Side-chain swaps in a minibinder for an SCP2 domain-containing protein

The target was an SCP2 domain-containing protein from Actinomycetota.

Target sequence: MTHRFLSDEWIDAVLSLQEEYRDLVTPTEHSITMNQLIEDTPFGDEPVRMHLDSRSGLTRFGKGHLPEADVTITTDYETAMALFVEGDPQAAMQAFMSGRIAVEGDIAKMMAMQIANAEPTEIQQEVARRLREMTEL

Starting binder sequence: SLRELLEEAKRALRELPEAPEGEQEEVAARIMALLEGIKEVLARLPEEPVSEEEREEAAELFYFFFSGSGNIEEYLEERQ

Computed backbone of the complex, before any changes:
Amino acid sequence: MTHRFLSDEWIDAVLSLQEEYRDLVTPTEHSITMNQLIEDTPFGDEPVRMHLDSRSGLTRFGKGHLPEADVTITTDYETAMALFVEGDPQAAMQAFMSGRIAVEGDIAKMMAMQIANAEPTEIQQEVARRLREMTEL
Amino acid sequence: SLRELLEEAKRALRELPEAPEGEQEEVAARIMALLEGIKEVLARLPEEPVSEEEREEAAELFYFFFSGSGNIEEYLEERQ
């Protein structure tokens, strides 16, 4: 069963998937909080707000924004799709060049997290594969 | 040149995790400056100073920076 990216159904599926693997994932040494704001979604008037929080030792994705976060990323639905579902570097570059990606906050923390995630474990690869399988293209 | 900016950005990305704690902000700032320099070169091109390979490498670098994935686009769908 597939769901549209960032629909309520998709988000619920992601949160359920994350709980399914909670005891299987390797704890992270990187403590970071990130808010994501995704504009221009096909679901209505309001942007989608999500967050990532790894302060517990496990990286956890969640609905809504944290009151304060180390980093806030703002982009649009099309760009988020290219970055996180399609894996389209050309589209990502075009979005950055046209000002459709904004990053505010502690960029060094963000970069450290990105580098730490560059070599995923087998469990992380499995989770990512299942996430892509549930995402309507 | 774009090639020089690309190589310098890649070196700085490899340096960041090994940099002493007090230097990581400076390395991150250097990476951002290099990304902005790459953006400026690409935005102001006459059409051929950049090879297809250089353009693809720049795209992969931006993709990695913003997604946390290189050949690993799954990395940003978070897991526990």

Every structure and outcome here was predicted by computer, and none was measured in an experiment.

Variant 1. The binder received L35M in helix 2 and N71K in helix 4. L35 had only grazed target F96, and N71 had no steady contact. Benchmarked against the starting design, the variant ranked higher for predicted binding. M35 packed against F96, while K71 still had no steady partner. Methionine's longer, flexible side chain may have reached the ring more easily, although the swaps were not tested separately. This became the working design.

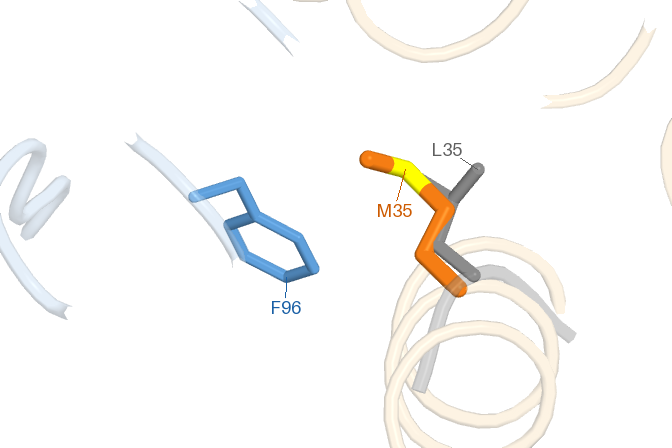
L35M beside target F96, with the old side chain in gray, the new one in orange and the target in blue. In every panel, a dashed line is a polar contact in that particular model; the description keeps to bonds found in a majority of the models.

Variant 2. L16F replaced a helix 1 leucine lying against target M111 and I115, and A43E replaced a helix 2 alanine at the fringe of target M97. In simulations of the complex, the variant was predicted to bind more favorably than the working design. F16 covered target A108, M111, A112 and I115, whereas E43 remained peripheral. A broad ring plausibly suited this nonpolar helix face, though binder F66 also gained a backbone hydrogen bond to target Q114. Both swaps were carried forward.

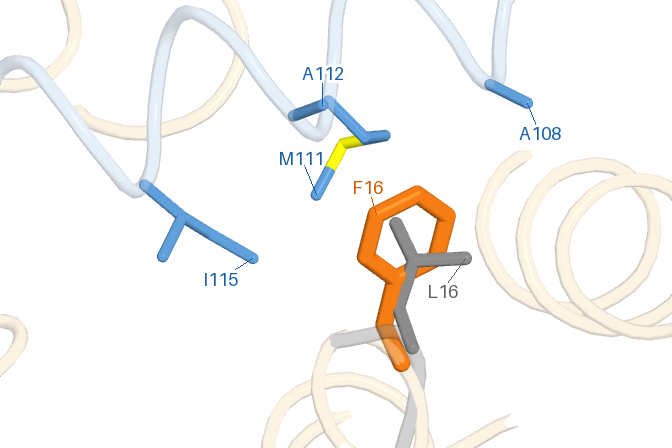
L16F with target A108, M111, A112 and I115.

Variant 3. F66L in helix 3 was paired with G70P in the following loop. F66 had nestled among target L83, F96, I101 and V103, and G70 had no steady contact. The predicted strength of binding shrank. L66 reached target A92 but lost F96 and V103, and P70 met target A118. Leucine may have underfilled the hydrophobic pocket, or proline may have strained the loop. Neither swap was kept.

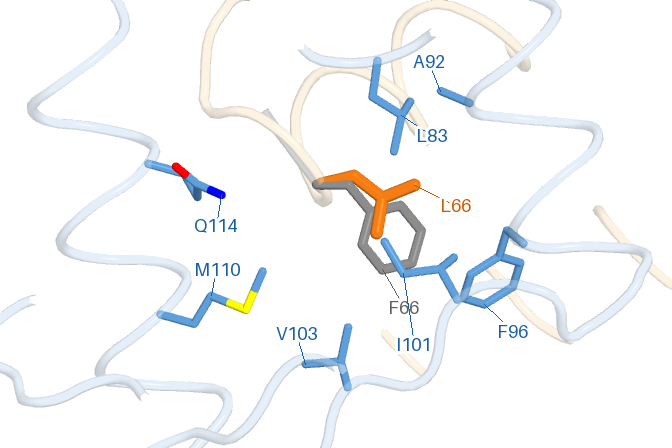
F66L among target L83, A92, F96, I101, V103, M110 and Q114.

Variant 4. V50I altered a loop residue with no steady contact, and F65V a helix 3 residue that rested on target I107, M110 and M111. Together they left predicted binding about as it was. I50 stayed out of the interface. V65 packed only against M111 but retained its backbone hydrogen bond to target Q114, which suggested that the ring was dispensable here. The working design was unchanged.

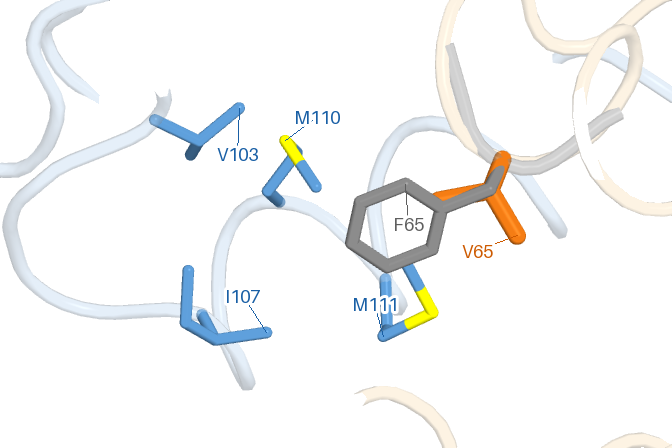
F65V with target V103, I107, M110 and M111.

Variant 5. E57A in helix 3 accompanied the loop swap G70P, and neither old residue had a steady target contact. The variant behaved as a compromised binder in the model. A57 found no partner, while P70 met target P120. Both variants containing G70P had now lost ground despite a new contact, hinting that the loop needed glycine's backbone freedom. The pair was dropped.

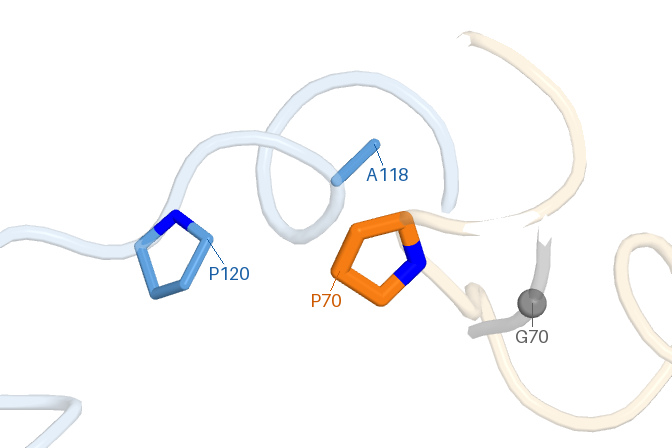
G70P near target A118 and P120, with the old binder laid onto the new pose.

Variant 6. F65V and S67T both lay in helix 3, where F65 had contacted target I107, M110 and M111, and S67 had brushed L83, F84 and Q114. Following these swaps, predicted binding was essentially unaltered. V65 again kept M111 and its hydrogen bond, and T67 packed against F84, probably through its extra methyl group. Small gains and losses may have balanced, and the working design stayed as it was.

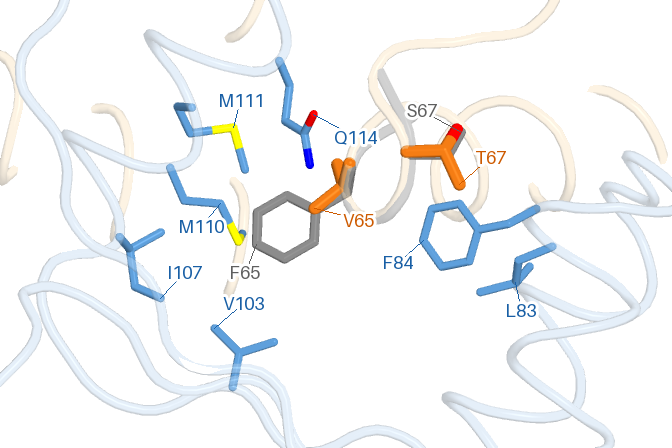
F65V and S67T with target L83, F84, V103, I107, M110, M111 and Q114.

Variant 7. I31V in helix 2 was combined with S67T in helix 3. I31 had made only marginal contact with target M111, as had S67 with L83, F84 and Q114. Against the working design, the variant ranked higher for predicted binding. V31 settled onto M111 and T67 onto F84, while binder F65 gained target V103. The smaller valine may have allowed a closer fit, but its share of the gain was not isolated. Both swaps joined the working design.

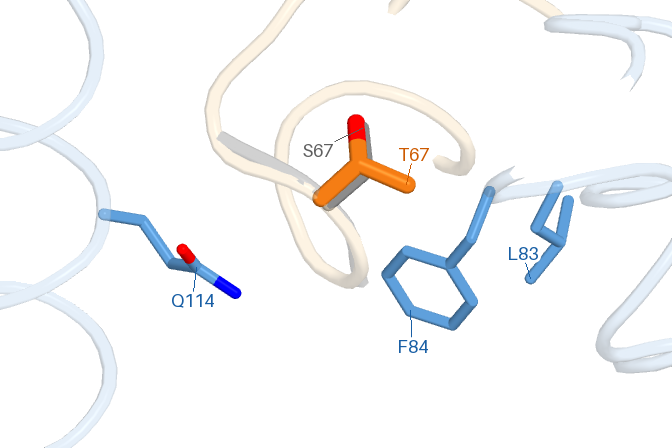
S67T beside target L83, F84 and Q114.

Variant 8. L13A, E25L and E60M fell in helices 1, 2 and 3, respectively. L13 had skimmed target M111 and I115, E25 had skimmed A108, and E60 had leaned on P89. The variant was predicted to bind far less favorably than the working design. L25 packed against A108 and the other two positions kept their contacts, though binder F65 lost target V103. These small shifts did not explain so large a drop. All three swaps were discarded.

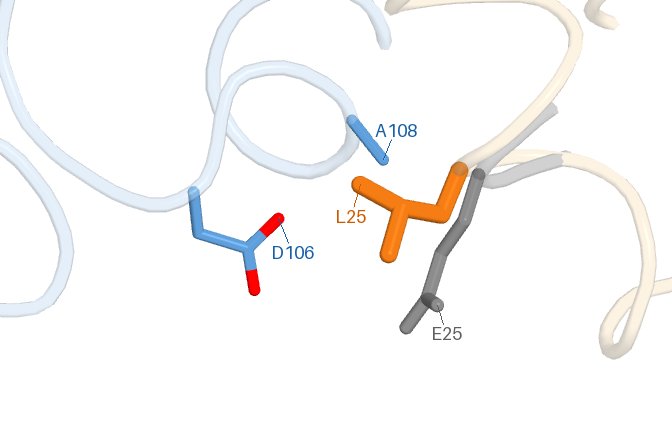
E25L near target D106 and A108.

Variant 9. E36M and E43V replaced two helix 2 glutamates, the first lying against target F96 and the second just reaching M97. The predicted strength of binding persisted at about the same level. M36 kept F96, and V43 packed against M97. Extra hydrophobicity apparently bought little at these positions, and neither swap was adopted.

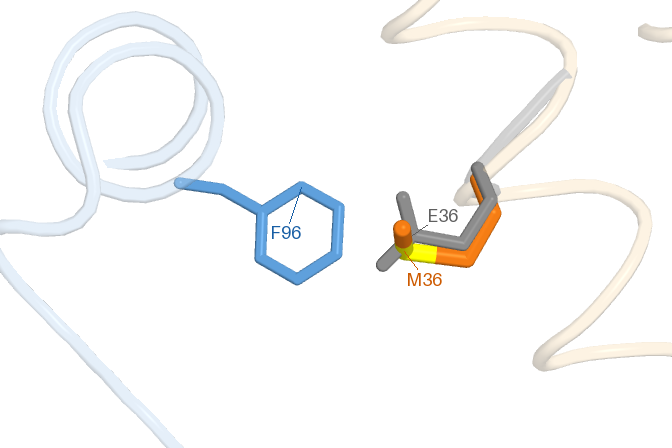
E36M beside target F96.

Variant 10. M32L and K39W were also in helix 2, where M32 had contacted target I107 and K39 had lain across F96 and M97. Their predicted effect was to weaken binding. L32 nearly lost I107. W39 retained both partners, but binder M35 came off F96 and binder L42 came off M97. The bulky indole may have crowded its neighbors, or leucine may have lacked methionine's reach. The working design was retained.

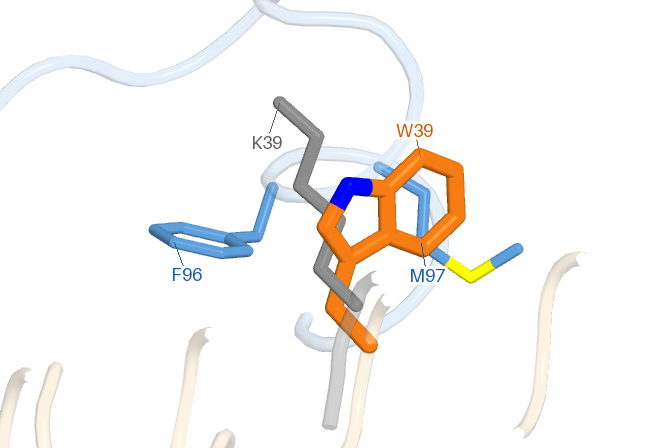
K39W with target F96 and M97.

Variant 11. K39F changed the helix 2 lysine on target F96 and M97, and Y63S changed a helix 3 tyrosine spanning target L83, G87, D88, P89 and A92. The variant behaved as a severely compromised binder in the model. S63 held only P89, so much of the tyrosine's site was probably left empty. F39 kept its partners, but binder M35 again lost F96, as it had beside W39. Both swaps were set aside.

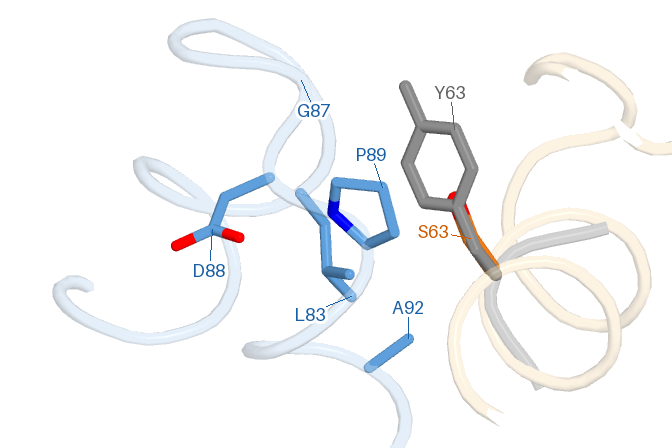
Y63S with target L83, G87, D88, P89 and A92.

Variant 12. F62L and F64I replaced two helix 3 rings. F62 had rested on target A92, M93 and F96, and F64 on Q114, I115 and A118. Following the swaps, predicted binding was greatly reduced. L62 lost A92, and I64 retained only a light touch on Q114. These smaller side chains were still hydrophobic, so size and shape seemed to matter as well. The pair was not carried forward.

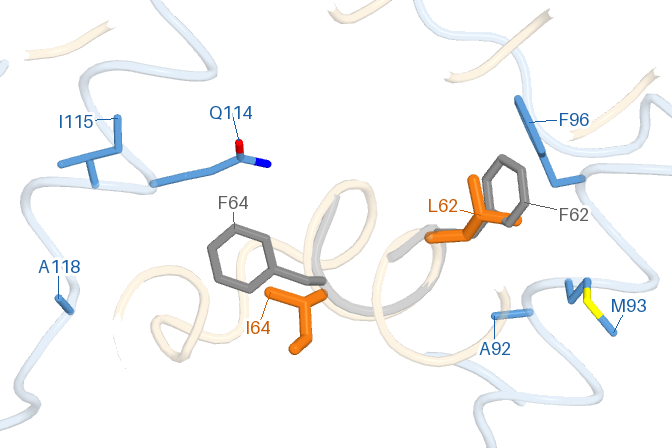
F62L and F64I with target A92, M93, F96, Q114, I115 and A118.

Variant 13. The swaps were E36R in helix 2, V50I in a loop and E73A in helix 4. E36 had contacted target F96, V50 had no steady partner, and E73 had grazed target A118. Benchmarked against the working design, the variant ranked higher for predicted binding. Neither R36 nor I50 made a steady contact, but A73 packed against A118 and binder E77 against target E119. Removing a carboxylate near that acidic residue may have let helix 4 settle, though no swap could be credited alone. All three entered the working design.

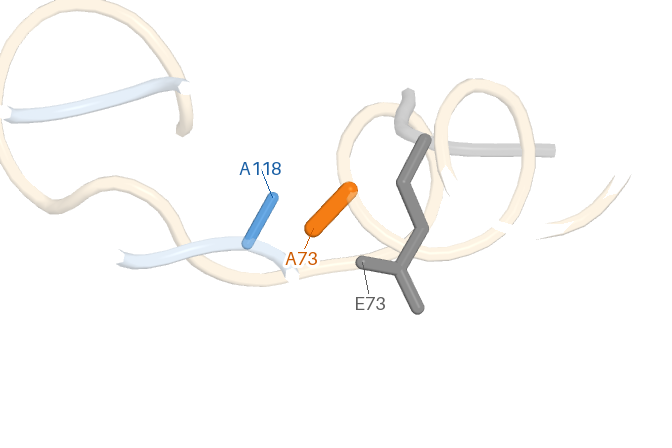
E73A beside target A118.

Variant 14. R55L, Y63D and T67A all lay in helix 3. R55 had packed against target M93, Y63 against L83, G87, D88, P89 and A92, and T67 against F84. In simulations, the variant was predicted to bind less favorably than the working design. All three new residues made only glancing contacts. Shorter side chains probably loosened the packing, and D63 also put a negative charge near target D88. None was kept.

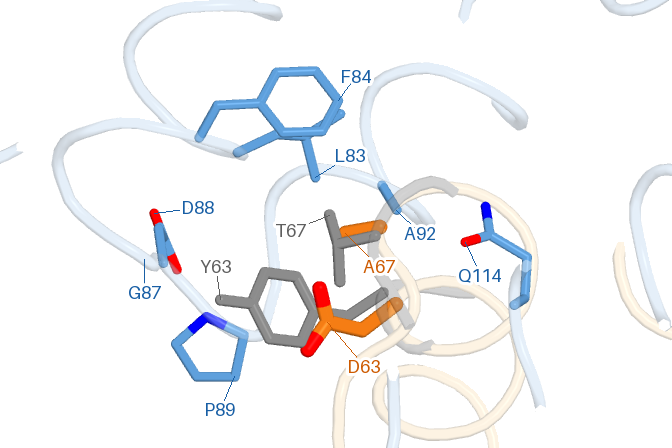
Y63D and T67A with target L83, F84, G87, D88, P89, A92 and Q114.

Variant 15. F16K in helix 1 was paired with Y63F in helix 3. F16 had covered target A108, M111, A112 and I115, and Y63 had spanned L83, G87, D88, P89 and A92. The predicted strength of binding shrank sharply. F63 preserved the tyrosine's partners, whereas K16 had no steady contact. Trading a ring for a charge on a nonpolar patch was the likelier cause, although the missing tyrosine hydroxyl could have contributed. The working design stood.

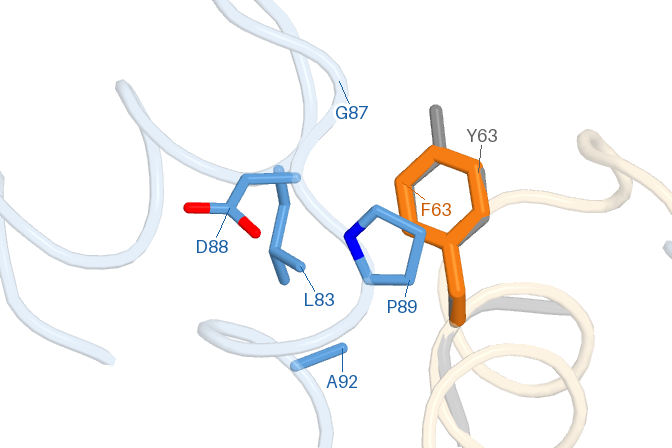
Y63F with target L83, G87, D88, P89 and A92.

Variant 16. A28L enlarged a helix 2 alanine tucked against target I107, A108 and M111, and E56I replaced a helix 3 glutamate at the edge of target Q90. The swaps greatly weakened predicted binding. The model could not place the binder with confidence, so no new contacts could be assigned. One possibility was that leucine did not fit the alanine's snug space. Both swaps were abandoned.

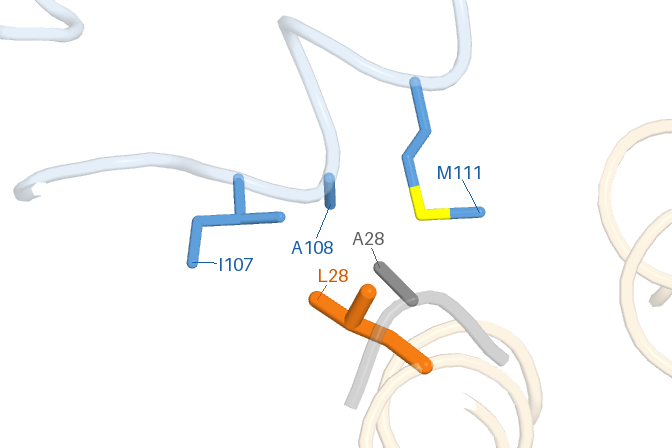
A28L near target I107, A108 and M111.

Variant 17. F64S in helix 3 came with A73F in helix 4. F64 had packed against target Q114 and I115, and A73 against A118. The variant behaved as a much poorer binder in the model. S64 scarcely reached Q114, and F73 had no steady contact. As with I64, losing the ring probably cost packing, and position 73 may have been ill suited to a large residue. Neither swap was retained.

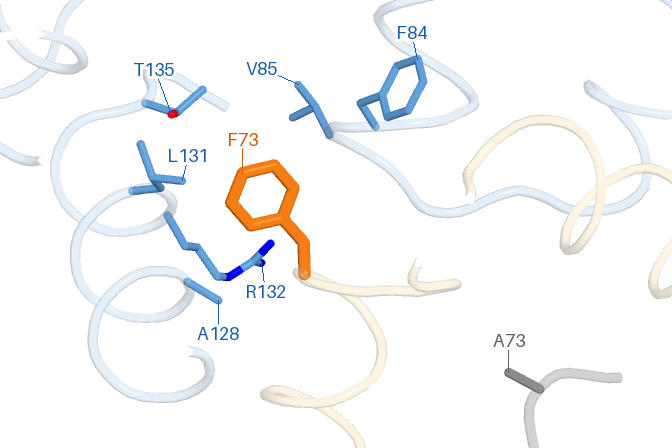
A73F with target F84, V85, A128, L131, R132 and T135, with the old binder laid onto the new pose.

Variant 18. F64N replaced the helix 3 ring on target Q114 and I115, and G68I replaced a loop glycine whose backbone hydrogen-bonded to Q114. Following these swaps, predicted binding fell steeply. N64 only brushed Q114, and I68 packed against target M113. Binder positions 66 and 68 lost their hydrogen bonds to Q114, though T67 gained one. A branched residue may have distorted the turn, compounding the loss of the ring. The pair was dropped.

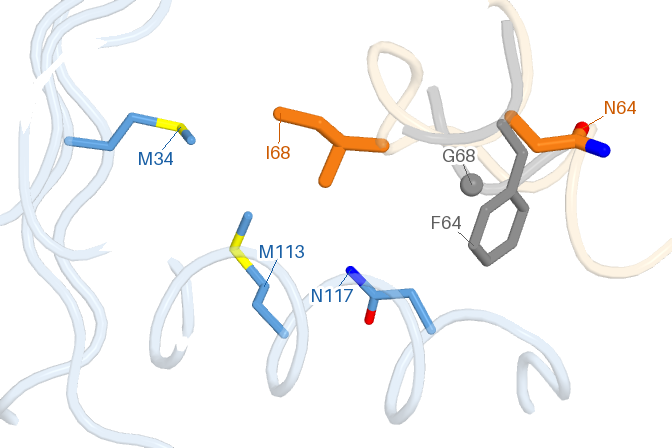
G68I and F64N with target M34, M113 and N117, with the old binder laid onto the new pose.

Variant 19. F16E in helix 1 was combined with A73E in helix 4. F16 had lain over target A108, M111, A112 and I115, and A73 against A118. Compared with the working design, the variant ranked far lower for predicted binding. E16 kept only M111, E73 had no steady contact, and binder E77 came off target E119. With either charge at position 16, the nonpolar patch seemed poorly served, though restoring glutamate at 73 may also have hurt. These swaps were discarded.

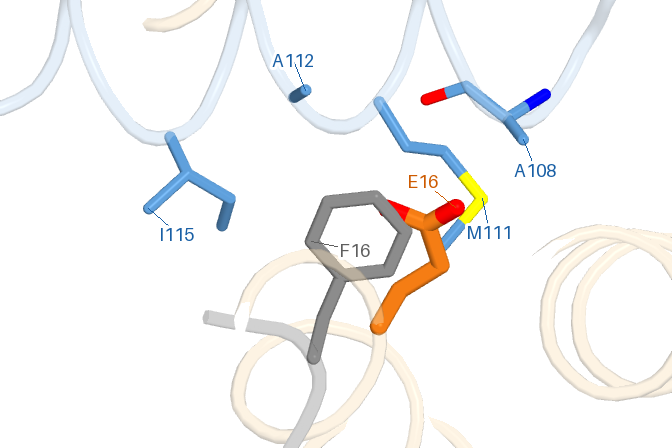
F16E with target A108, M111, A112 and I115.

The best design overall was variant 13, which was predicted to bind far better than the start and had a confidently modelled interface. It carried L16F, I31V, L35M, E36R, A43E, V50I, S67T, N71K and E73A.

Final binder sequence: SLRELLEEAKRALREFPEAPEGEQEEVAARVMALMRGIKEVLERLPEEPISEEEREEAAELFYFFFTGSGKIAEYLEERQ

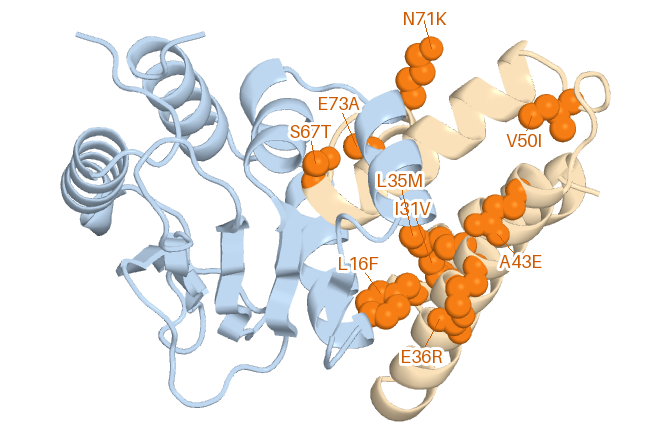
The final complex, with the target in pale blue, the binder in pale orange and the side chains that differ from the start as orange spheres.

For this target, the predictions favored broad, well-fitted hydrophobic packing, although the swaps came in groups and each position's role remained an inference. Binder helix 3 carried much of the interface with aromatic rings: F62 on target A92, M93 and F96, Y63 on L83 and G87 through P89, F64 on Q114 and I115, and F66 among F96, I101 and V103. Position 65 tolerated valine. The backbones of binder residues 65, 66 and 68 hydrogen-bonded to target Q114, and glycine was preferred at loop positions 68 and 70.

Around that core, the predictions favored a binder ring at 16 over target A108, M111, A112 and I115, small side chains at 28, 31 and 73, threonine at 67, and flexible ones at 32, 35 and 39. They argued against a charge at 16, smaller residues at 62, 63, 64 or 66, rings at 39, added bulk at 28 or 73, and proline at 70. Making positions 36 and 43 hydrophobic brought no predicted gain.